A methionine on a loop just past the end of a strand lies at the heart of this site, with cysteines close by and glycine-containing loops alongside. The target is a lipocalin-like domain-containing protein from Runella, and the binder is a 76-residue minibinder.

Target sequence: MKNVVWIFFLVLGIFSCKEKQLTPEEIQPLVGRWKLNAIEPAGDVKKWESVASKDGYVFEIRYDGVILDANGLPACCVPSYLVYQGNKFTIEPKEKLAPNPSCALVLCMACDTWYLELENGQLITNACNSGGRNRFTKL

Starting binder: DFVEKLEELVSRYNARYYYRRIGGDIVVFYIEVGDHVIKFIDYDYRDDPPSDEEYERLVEKFLERIERALRALAAQ

Co-folded model of the target and the binder:
């Protein structure tokens, strides 16, 4: 009984300490090209504000989680991790990344994590628990 | 506070800036010097602000990076 409790406690501790790692298959619903259609700015009043189609920027999530810009080149300010449904996906490029000349004069505030969810087929994003959220339509 | 310090910095390099919110959580500062544009991607921290000390440290670190870029462009 004492040894069984000890073994049970170890198993619980191991599972409780392990962070579930997402696979490329598990992030498949996020993969694709996404166009901004609304923002929820940070602040005291939380409301979605529509973004006109001509003004919505586009990005792409690749099968391996790499973030690409509208032209299919690596985006300038990208995370190392995605969190989806409370679980972490580590972005490790599976293909060599082409350089993006548009990033030459870009300075990024450090942000290693994007929080992503799907709601009715639309992507909701938030970077590093900053204020505000973004909503995208899949292209 | 960051904006006031940025205004002082850009004036020393004959540069100017503007900013745009491009997402709910993201603001971009565009710093124009000569025919170059430096883009600084910043986050809106209003919902989870850092401490005053942490914020001041971030501001100093970022102004130093912006100034290094301005000096590099001015040397061309």
């Amino acid at each position: 009984m004492k040894n069984v409790v000890w073994i049970f406690f170890l198993v619980l501790g191991i599972f409780s300490c392990k962070e579930k790692q997402l696979t490329p298959e598990e992030i498949q619903p996020l993969v694709g090209r996404w166009k901004l259609n609304a923002i929820e700015p940070a602040g005291d009043v939380k409301k979605w504000e529509s973004v006109a189609s001509k003004d919505g920027y586009v990005f792409e999530i690749r099968y391996d989680g790499v973030i690409l810009d509208a032209n299919g080149l690596p985006a300038c300010c990208v995370p190392s991790y995605l969190v989806y449904q409370g679980n972490k996906f580590t972005i490790e490029p599976k293909e060599k990344l082409a350089p993006n000349p548009s990033c030459a004069l870009v300075l990024c505030m450090a942000c290693d994590t994007w929080y992503l969810e799907l709601e009715n087929g639309q992507l909701i994003t938030n970077a590093c628990n900053s204020g505000g959220r973004n909503r995208f339509t899949k292209l | 506070d960051f904006v006031e310090k940025l205004e002082e910095l850009v004036s020393r390099y004959n540069a100017r800036y503007y900013y745009r919110r491009i997402g709910g959580d993201i603001v971009v500062f565009y710093i124009e010097v000569g025919d170059h544009v430096i883009k600084f991607i910043d986050y809106d921290y209003r919902d989870d602000p850092p401490s005053d000390e942490e914020y001041e440290r971030l501001v100093e670190k970022f102004l130093e990076r912006i100034e290094r870029a301005l000096r590099a462009l001015a040397a061309q």

Every structure and outcome here comes from computation, and no affinity has been measured. Each trial alters the reference, meaning the best design so far, and replacements are carried forward only if they improve on it.

## Trial 1: position 43

Q: Does lysine in place of the binder's Tyr43 weaken binding?

A: Yes, the predicted loss is large. On the binder's third strand, tyrosine rests against target Met109, Cys111 and Ala127, whereas lysine only grazes Met109 and Ser130. A flexible, charged chain probably covers this nonpolar patch poorly.

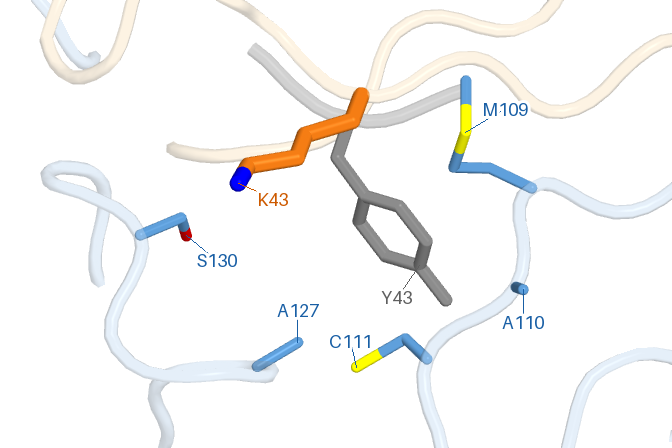
Lysine in place of Tyr43 near target Met109, Cys111 and Ala127, with the old side chain gray, the new one orange and target residues blue. Each close-up shows one of several predicted models, with close polar atoms joined by dashes; the text counts only contacts that most of the models share.

## Trial 2: position 47

Q: Does histidine in place of the binder's Asp47 strengthen binding?

A: No, predicted binding gets weaker. The loop aspartate forms a salt bridge with target Lys46 and a hydrogen bond to the Gly43 backbone. Histidine loses both and lies against Ser130 and Gly131. New hydrogen bonds from binder Asp25 and Tyr45 apparently cannot compensate.

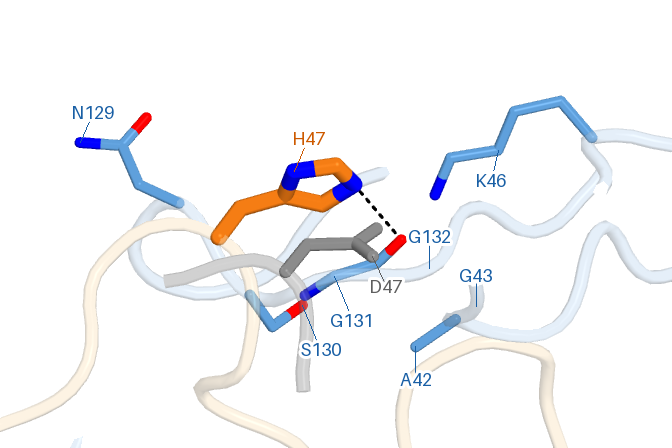
Histidine in place of Asp47, with target Gly43, Lys46, Ser130 and Gly131.

## Trial 3: position 62

Q: Tyrosine in place of the binder's Phe62 would impair recognition of the target. True?

A: Not true; recognition is predicted to improve. This ring on the second helix still touches target Cys108 and Met109, and its added hydroxyl bonds to the Ala110 backbone, the likely source of the gain. Tyr62 joins the reference.

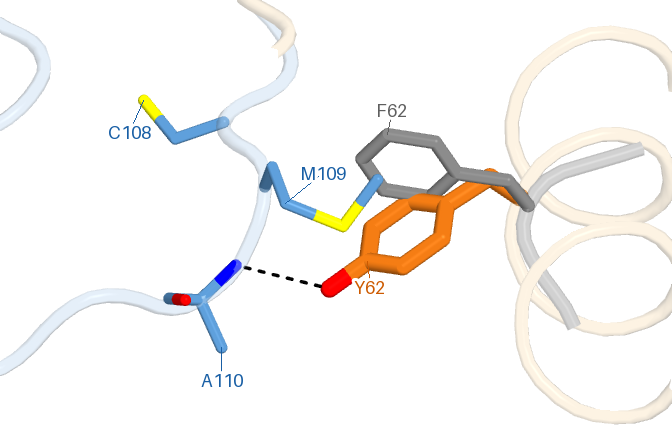
Tyrosine in place of Phe62, with target Cys108, Met109 and Ala110.

## Trial 4: position 24

Q: With serine in place of its Gly24, does the binder hold on more tightly?

A: Seemingly not; its modelled grip loosens sharply. The loop glycine makes backbone hydrogen bonds with target Ala42 and Asn134. Serine gains bonds to Arg133 and Asn134 but loses the one to Ala42, while binder Asp25 and Arg46 also lose hydrogen bonds. Fitting in a side chain appears to displace the loop.

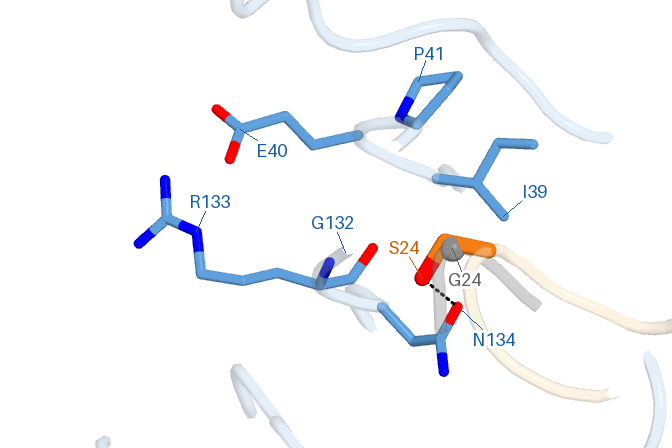
Serine in place of Gly24, with target Ile39, Arg133 and Asn134.

## Trial 5: position 73

Q: Is the variant with tryptophan in place of binder Leu73 worth synthesizing for tighter binding?

A: No, it is predicted to bind far worse. Both residues touch target Leu105 from the second helix, so the contacts do not explain the drop.

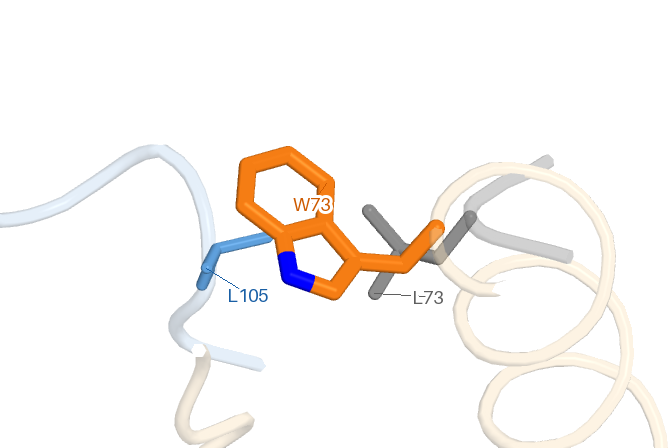
Tryptophan in place of Leu73, with target Leu105.

## Trial 6: position 24

Q: If the reference acquires methionine in place of Gly24, which way does binding move?

A: Steeply downward, by prediction. The model finds no reliable arrangement for the complex. Glycine's backbone lies close against target Ala42 and Asn134, probably leaving no room for a long side chain.

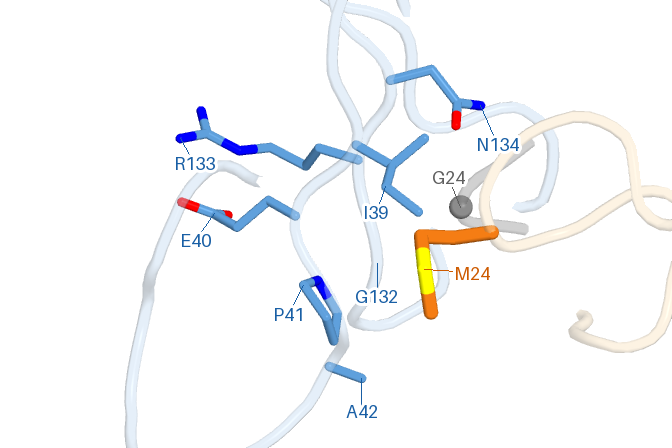
Methionine in place of Gly24, with target Ala42, Gly132 and Asn134.

## Trial 7: position 39

Q: Does leucine in place of the binder's Lys39 weaken binding?

A: No, predicted binding looks about the same, and lysine stays. Either residue on the third strand touches target Val106 and pairs its backbone with Leu105 and Leu107. Such strand pairing uses main-chain atoms, which may explain the tolerance.

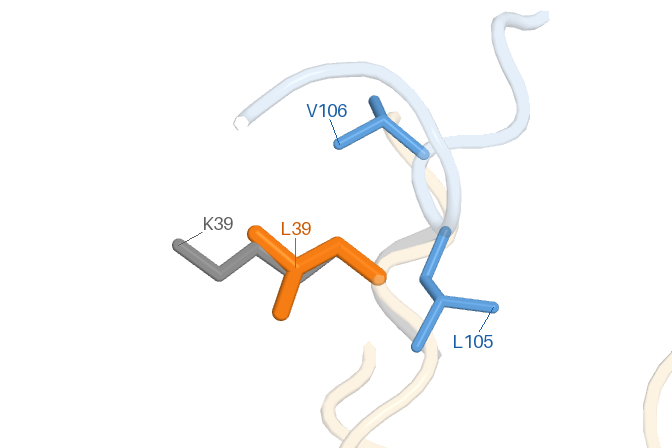
Leucine in place of Lys39, with target Leu105 and Val106.

## Trial 8: position 44

Q: Does leucine in place of the binder's Asp44 strengthen binding?

A: No, computed binding weakens. The loop aspartate touches target Ala42 and shares a backbone hydrogen bond with Gly131. Leucine keeps no lasting contact, and binder Arg46 loses its bond to Ala42. The short, polar side chain may help shape this loop.

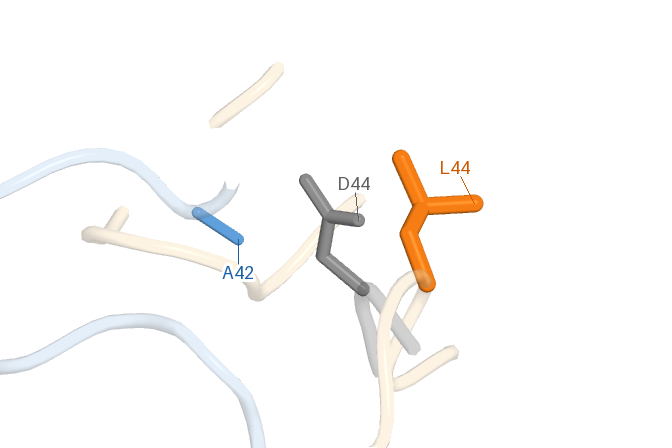
Leucine in place of Asp44, with target Ala42.

## Trial 9: positions 22 and 40

Q: Tyrosine in place of binder Ile22, with leucine in place of Phe40, would impair recognition. True?

A: True, and the predicted damage is severe. On the first strand, Ile22 skims target Leu36 and Tyr57, contacts that tyrosine does not maintain. On the third, leucine keeps phenylalanine's contact with target Leu107 but misses Met109, and binder Ile66 leaves Leu107. Thinner hydrophobic packing is a plausible cause, though neither replacement is isolated.

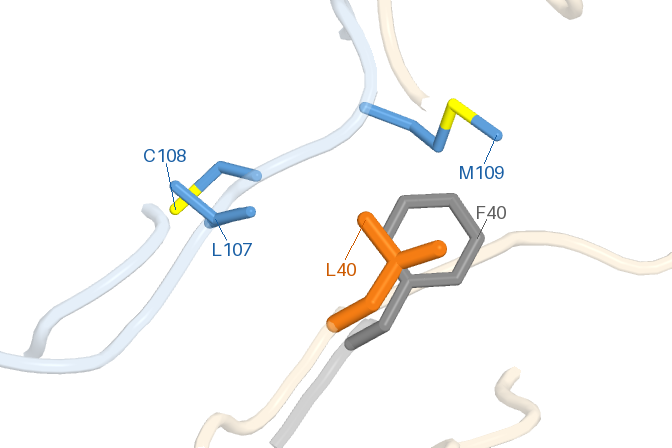
Leucine in place of Phe40, with target Leu107, Cys108 and Met109.

## Trial 10: position 26

Q: With glutamate in place of its Ile26, does the binder hold on more tightly?

A: Seemingly yes; the modelled grip tightens. This second-strand position goes from no stable target contact to brushing Tyr57, and binder Tyr45 settles against target Ser130. These small shifts do not clearly explain the gain. Glu26 is carried forward.

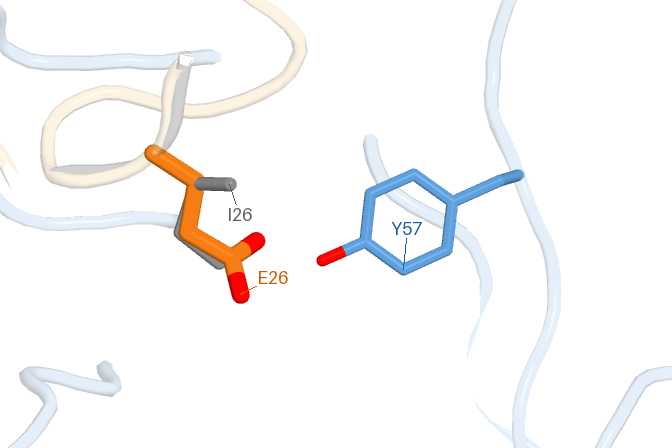
Glutamate in place of Ile26, with target Tyr57.

## Trial 11: positions 44 and 47

Q: Is the variant with glutamate in place of both binder Asp44 and Asp47 worth making for tighter binding?

A: No, it is expected to bind worse. Glu47 keeps the salt bridge to target Lys46, but the loop's hydrogen bonds to the Gly43, Gly131 and Ala42 backbones disappear. The charges are unchanged, so extra length is the likely problem, at either position or both.

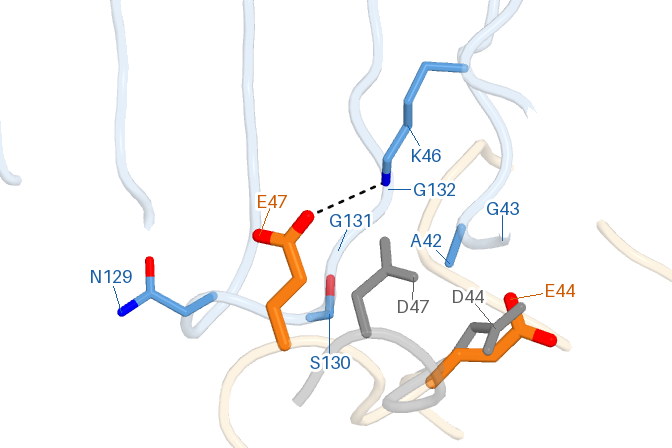
Glutamate in place of Asp44 and Asp47, with target Ala42, Gly43, Lys46 and Gly131.

## Trial 12: positions 40 and 41

Q: If the reference acquires glutamate in place of Phe40 and leucine in place of Ile41, where does binding go?

A: Far downward, the prediction says. No trustworthy binding position emerges. Phe40 covers target Leu107 and Met109, while Ile41 pairs with their backbones and touches Cys77 and Val106. Burying a charge here could be costly, and leucine favors strands less than isoleucine does, but the effects cannot be separated.

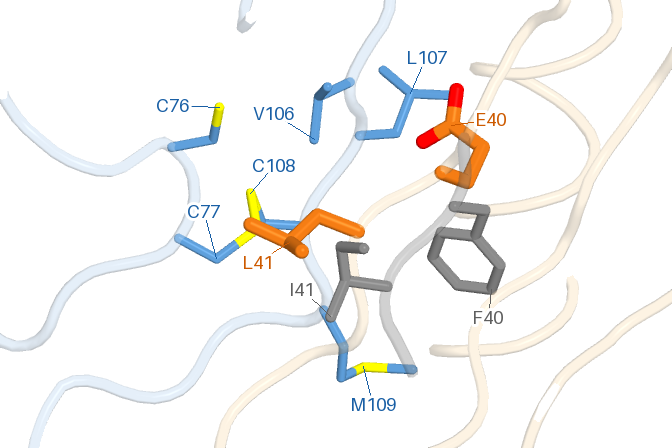
Glutamate in place of Phe40 and leucine in place of Ile41, overlaid on the earlier pose beside target Cys77, Leu107 and Met109.

## Trial 13: position 43

Q: Does glutamine in place of the binder's Tyr43 weaken binding?

A: Yes, it is predicted to. Glutamine retains target Met109 but loses Cys111 and Ala127, and binder Asp44 loses its bond to Gly131. Together with lysine's result, this suggests the patch needs the ring's broad surface.

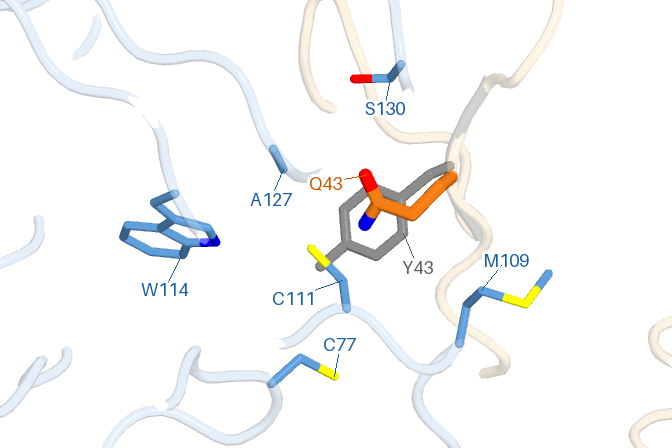
Glutamine in place of Tyr43, with target Met109, Cys111 and Ala127.

## Trial 14: position 24

Q: Does alanine in place of the binder's Gly24 strengthen binding?

A: No, predicted binding gets much weaker. Alanine touches target Gly132 and Arg133 but forfeits the backbone bond to Ala42. Binder Arg21 leaves target Ile39 and Pro41, and binder Asp25 trades its Ala127 bond for one to Ser130. Even a methyl group seems too much, whether through crowding or restricted backbone angles.

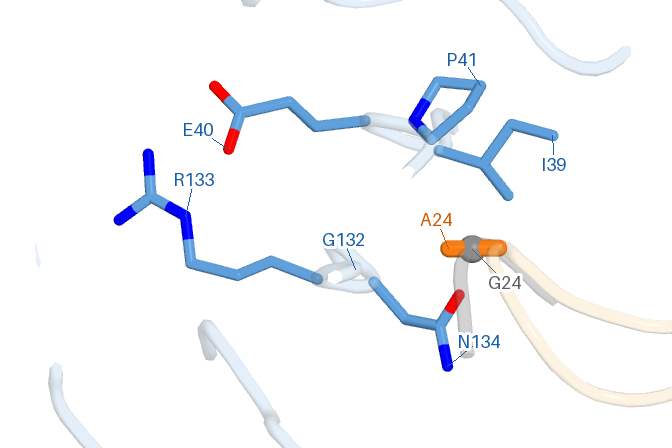
Alanine in place of Gly24, with target Ile39, Pro41, Gly132 and Arg133.

## Trial 15: positions 44 and 45

Q: Glutamate in place of binder Asp44, with histidine in place of Tyr45, would impair recognition. True?

A: True, according to the prediction. Glu44 loses the backbone bond to target Gly131. Where Tyr45 rests on target Ser130, histidine only skims that residue and others nearby. The loop seems to sit more loosely, though either replacement could be responsible.

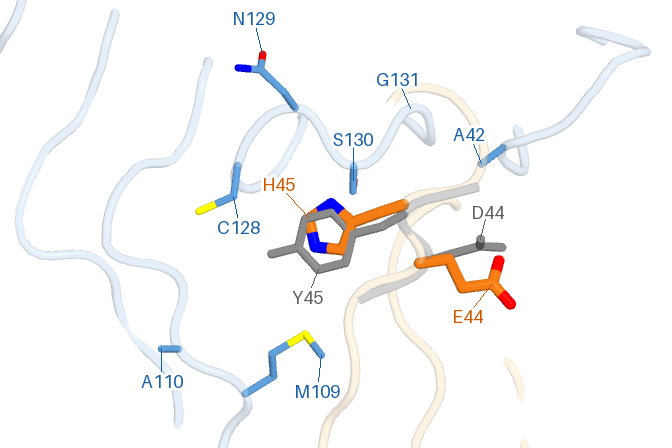
Glutamate in place of Asp44 and histidine in place of Tyr45, with target Met109, Ser130 and Gly131.

## Trial 16: positions 21 and 26

Q: With asparagine in place of Arg21 and aspartate in place of Glu26, does the binder hold on more tightly?

A: Seemingly not; its predicted grip is far looser. The model cannot place the binder with confidence. From the first strand, Arg21 lies against target Ile39 and Pro41, while Glu26 brushes Tyr57. Shorter chains may fall short of these partners, but the two replacements are not tested apart.

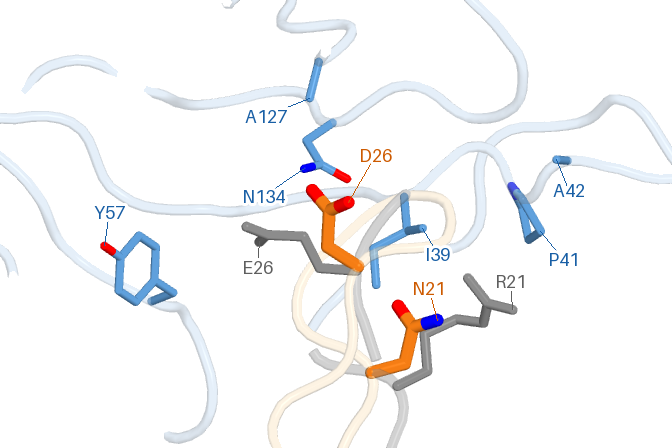
Asparagine in place of Arg21 and aspartate in place of Glu26, with target Ile39, Pro41 and Tyr57.

## Trial 17: positions 25 and 73

Q: Is the variant with threonine in place of binder Asp25 and tryptophan in place of Leu73 worth making for tighter binding?

A: No, computed binding is far worse. Threonine exchanges the loop aspartate's hydrogen bonds with target Ala127 and Asn134 for one with Ser130, and tryptophan still touches Leu105. Since Trp73 alone produces a large predicted loss, threonine's share is unknown.

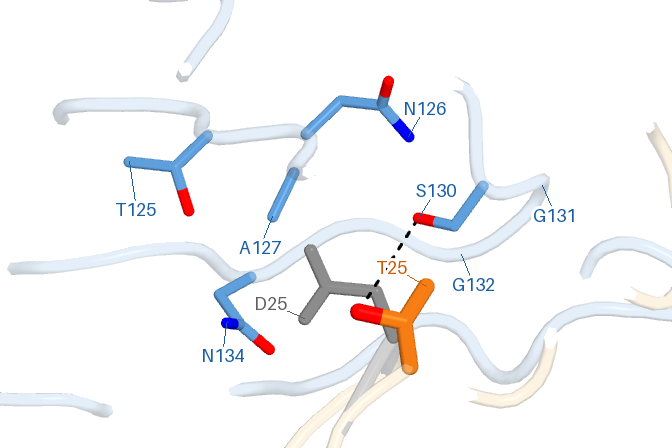
Threonine in place of Asp25, with target Ala127, Ser130 and Asn134.

## Trial 18: positions 19 and 42

Q: If the reference acquires leucine in place of Tyr19 and tyrosine in place of Asp42, which way does binding move?

A: Upward, by prediction. Position 19, on the first strand, has no consistent target contact either way. On the third strand, tyrosine lies against target Met109, which aspartate only grazes, although binder Ile41 loses contact with Val106. An aromatic ring suits methionine's nonpolar chain, but the credit belongs to the pair, and both are kept.

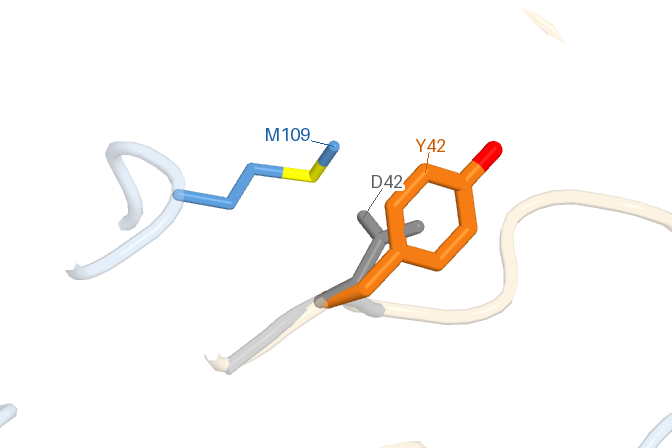
Tyrosine in place of Asp42, with target Met109.

## What this target wants

The best design carries Leu19, Glu26, Tyr42 and Tyr62. It has a confidently modelled interface and is predicted to bind far better than the start.

Final binder: DFVEKLEELVSRYNARYYLRRIGGDEVVFYIEVGDHVIKFIYYDYRDDPPSDEEYERLVEKYLERIERALRALAAQ

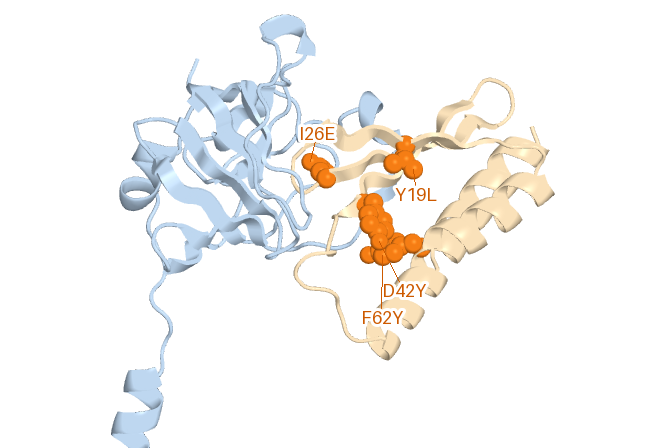
The final complex, with the target pale blue, the binder pale orange and side chains that differ from the start as orange spheres.

The predictions favor a binder strand that pairs, through positions 39 and 41, with the backbone of target Leu105, Leu107 and Met109. Position 39 accepts lysine or leucine. Around target Leu107 and Met109 they favor hydrophobic and aromatic cover from binder Phe40, Ile41 and Tyr43, plus Tyr62, whose hydroxyl reaches the target backbone. Tyr42 adds to that cover, though it is tested only alongside Leu19.

In the binder's loops, they favor glycine at 24 and short aspartates at 44 and 47, the latter facing target Lys46. Glutamate is preferred to isoleucine at 26, and Arg21 and Asp25 provide contacts whose individual value is untested. The predictions argue against even a small side chain at 24, lysine or glutamine at 43, bulkier residues at 44 and 47, and tryptophan at 73.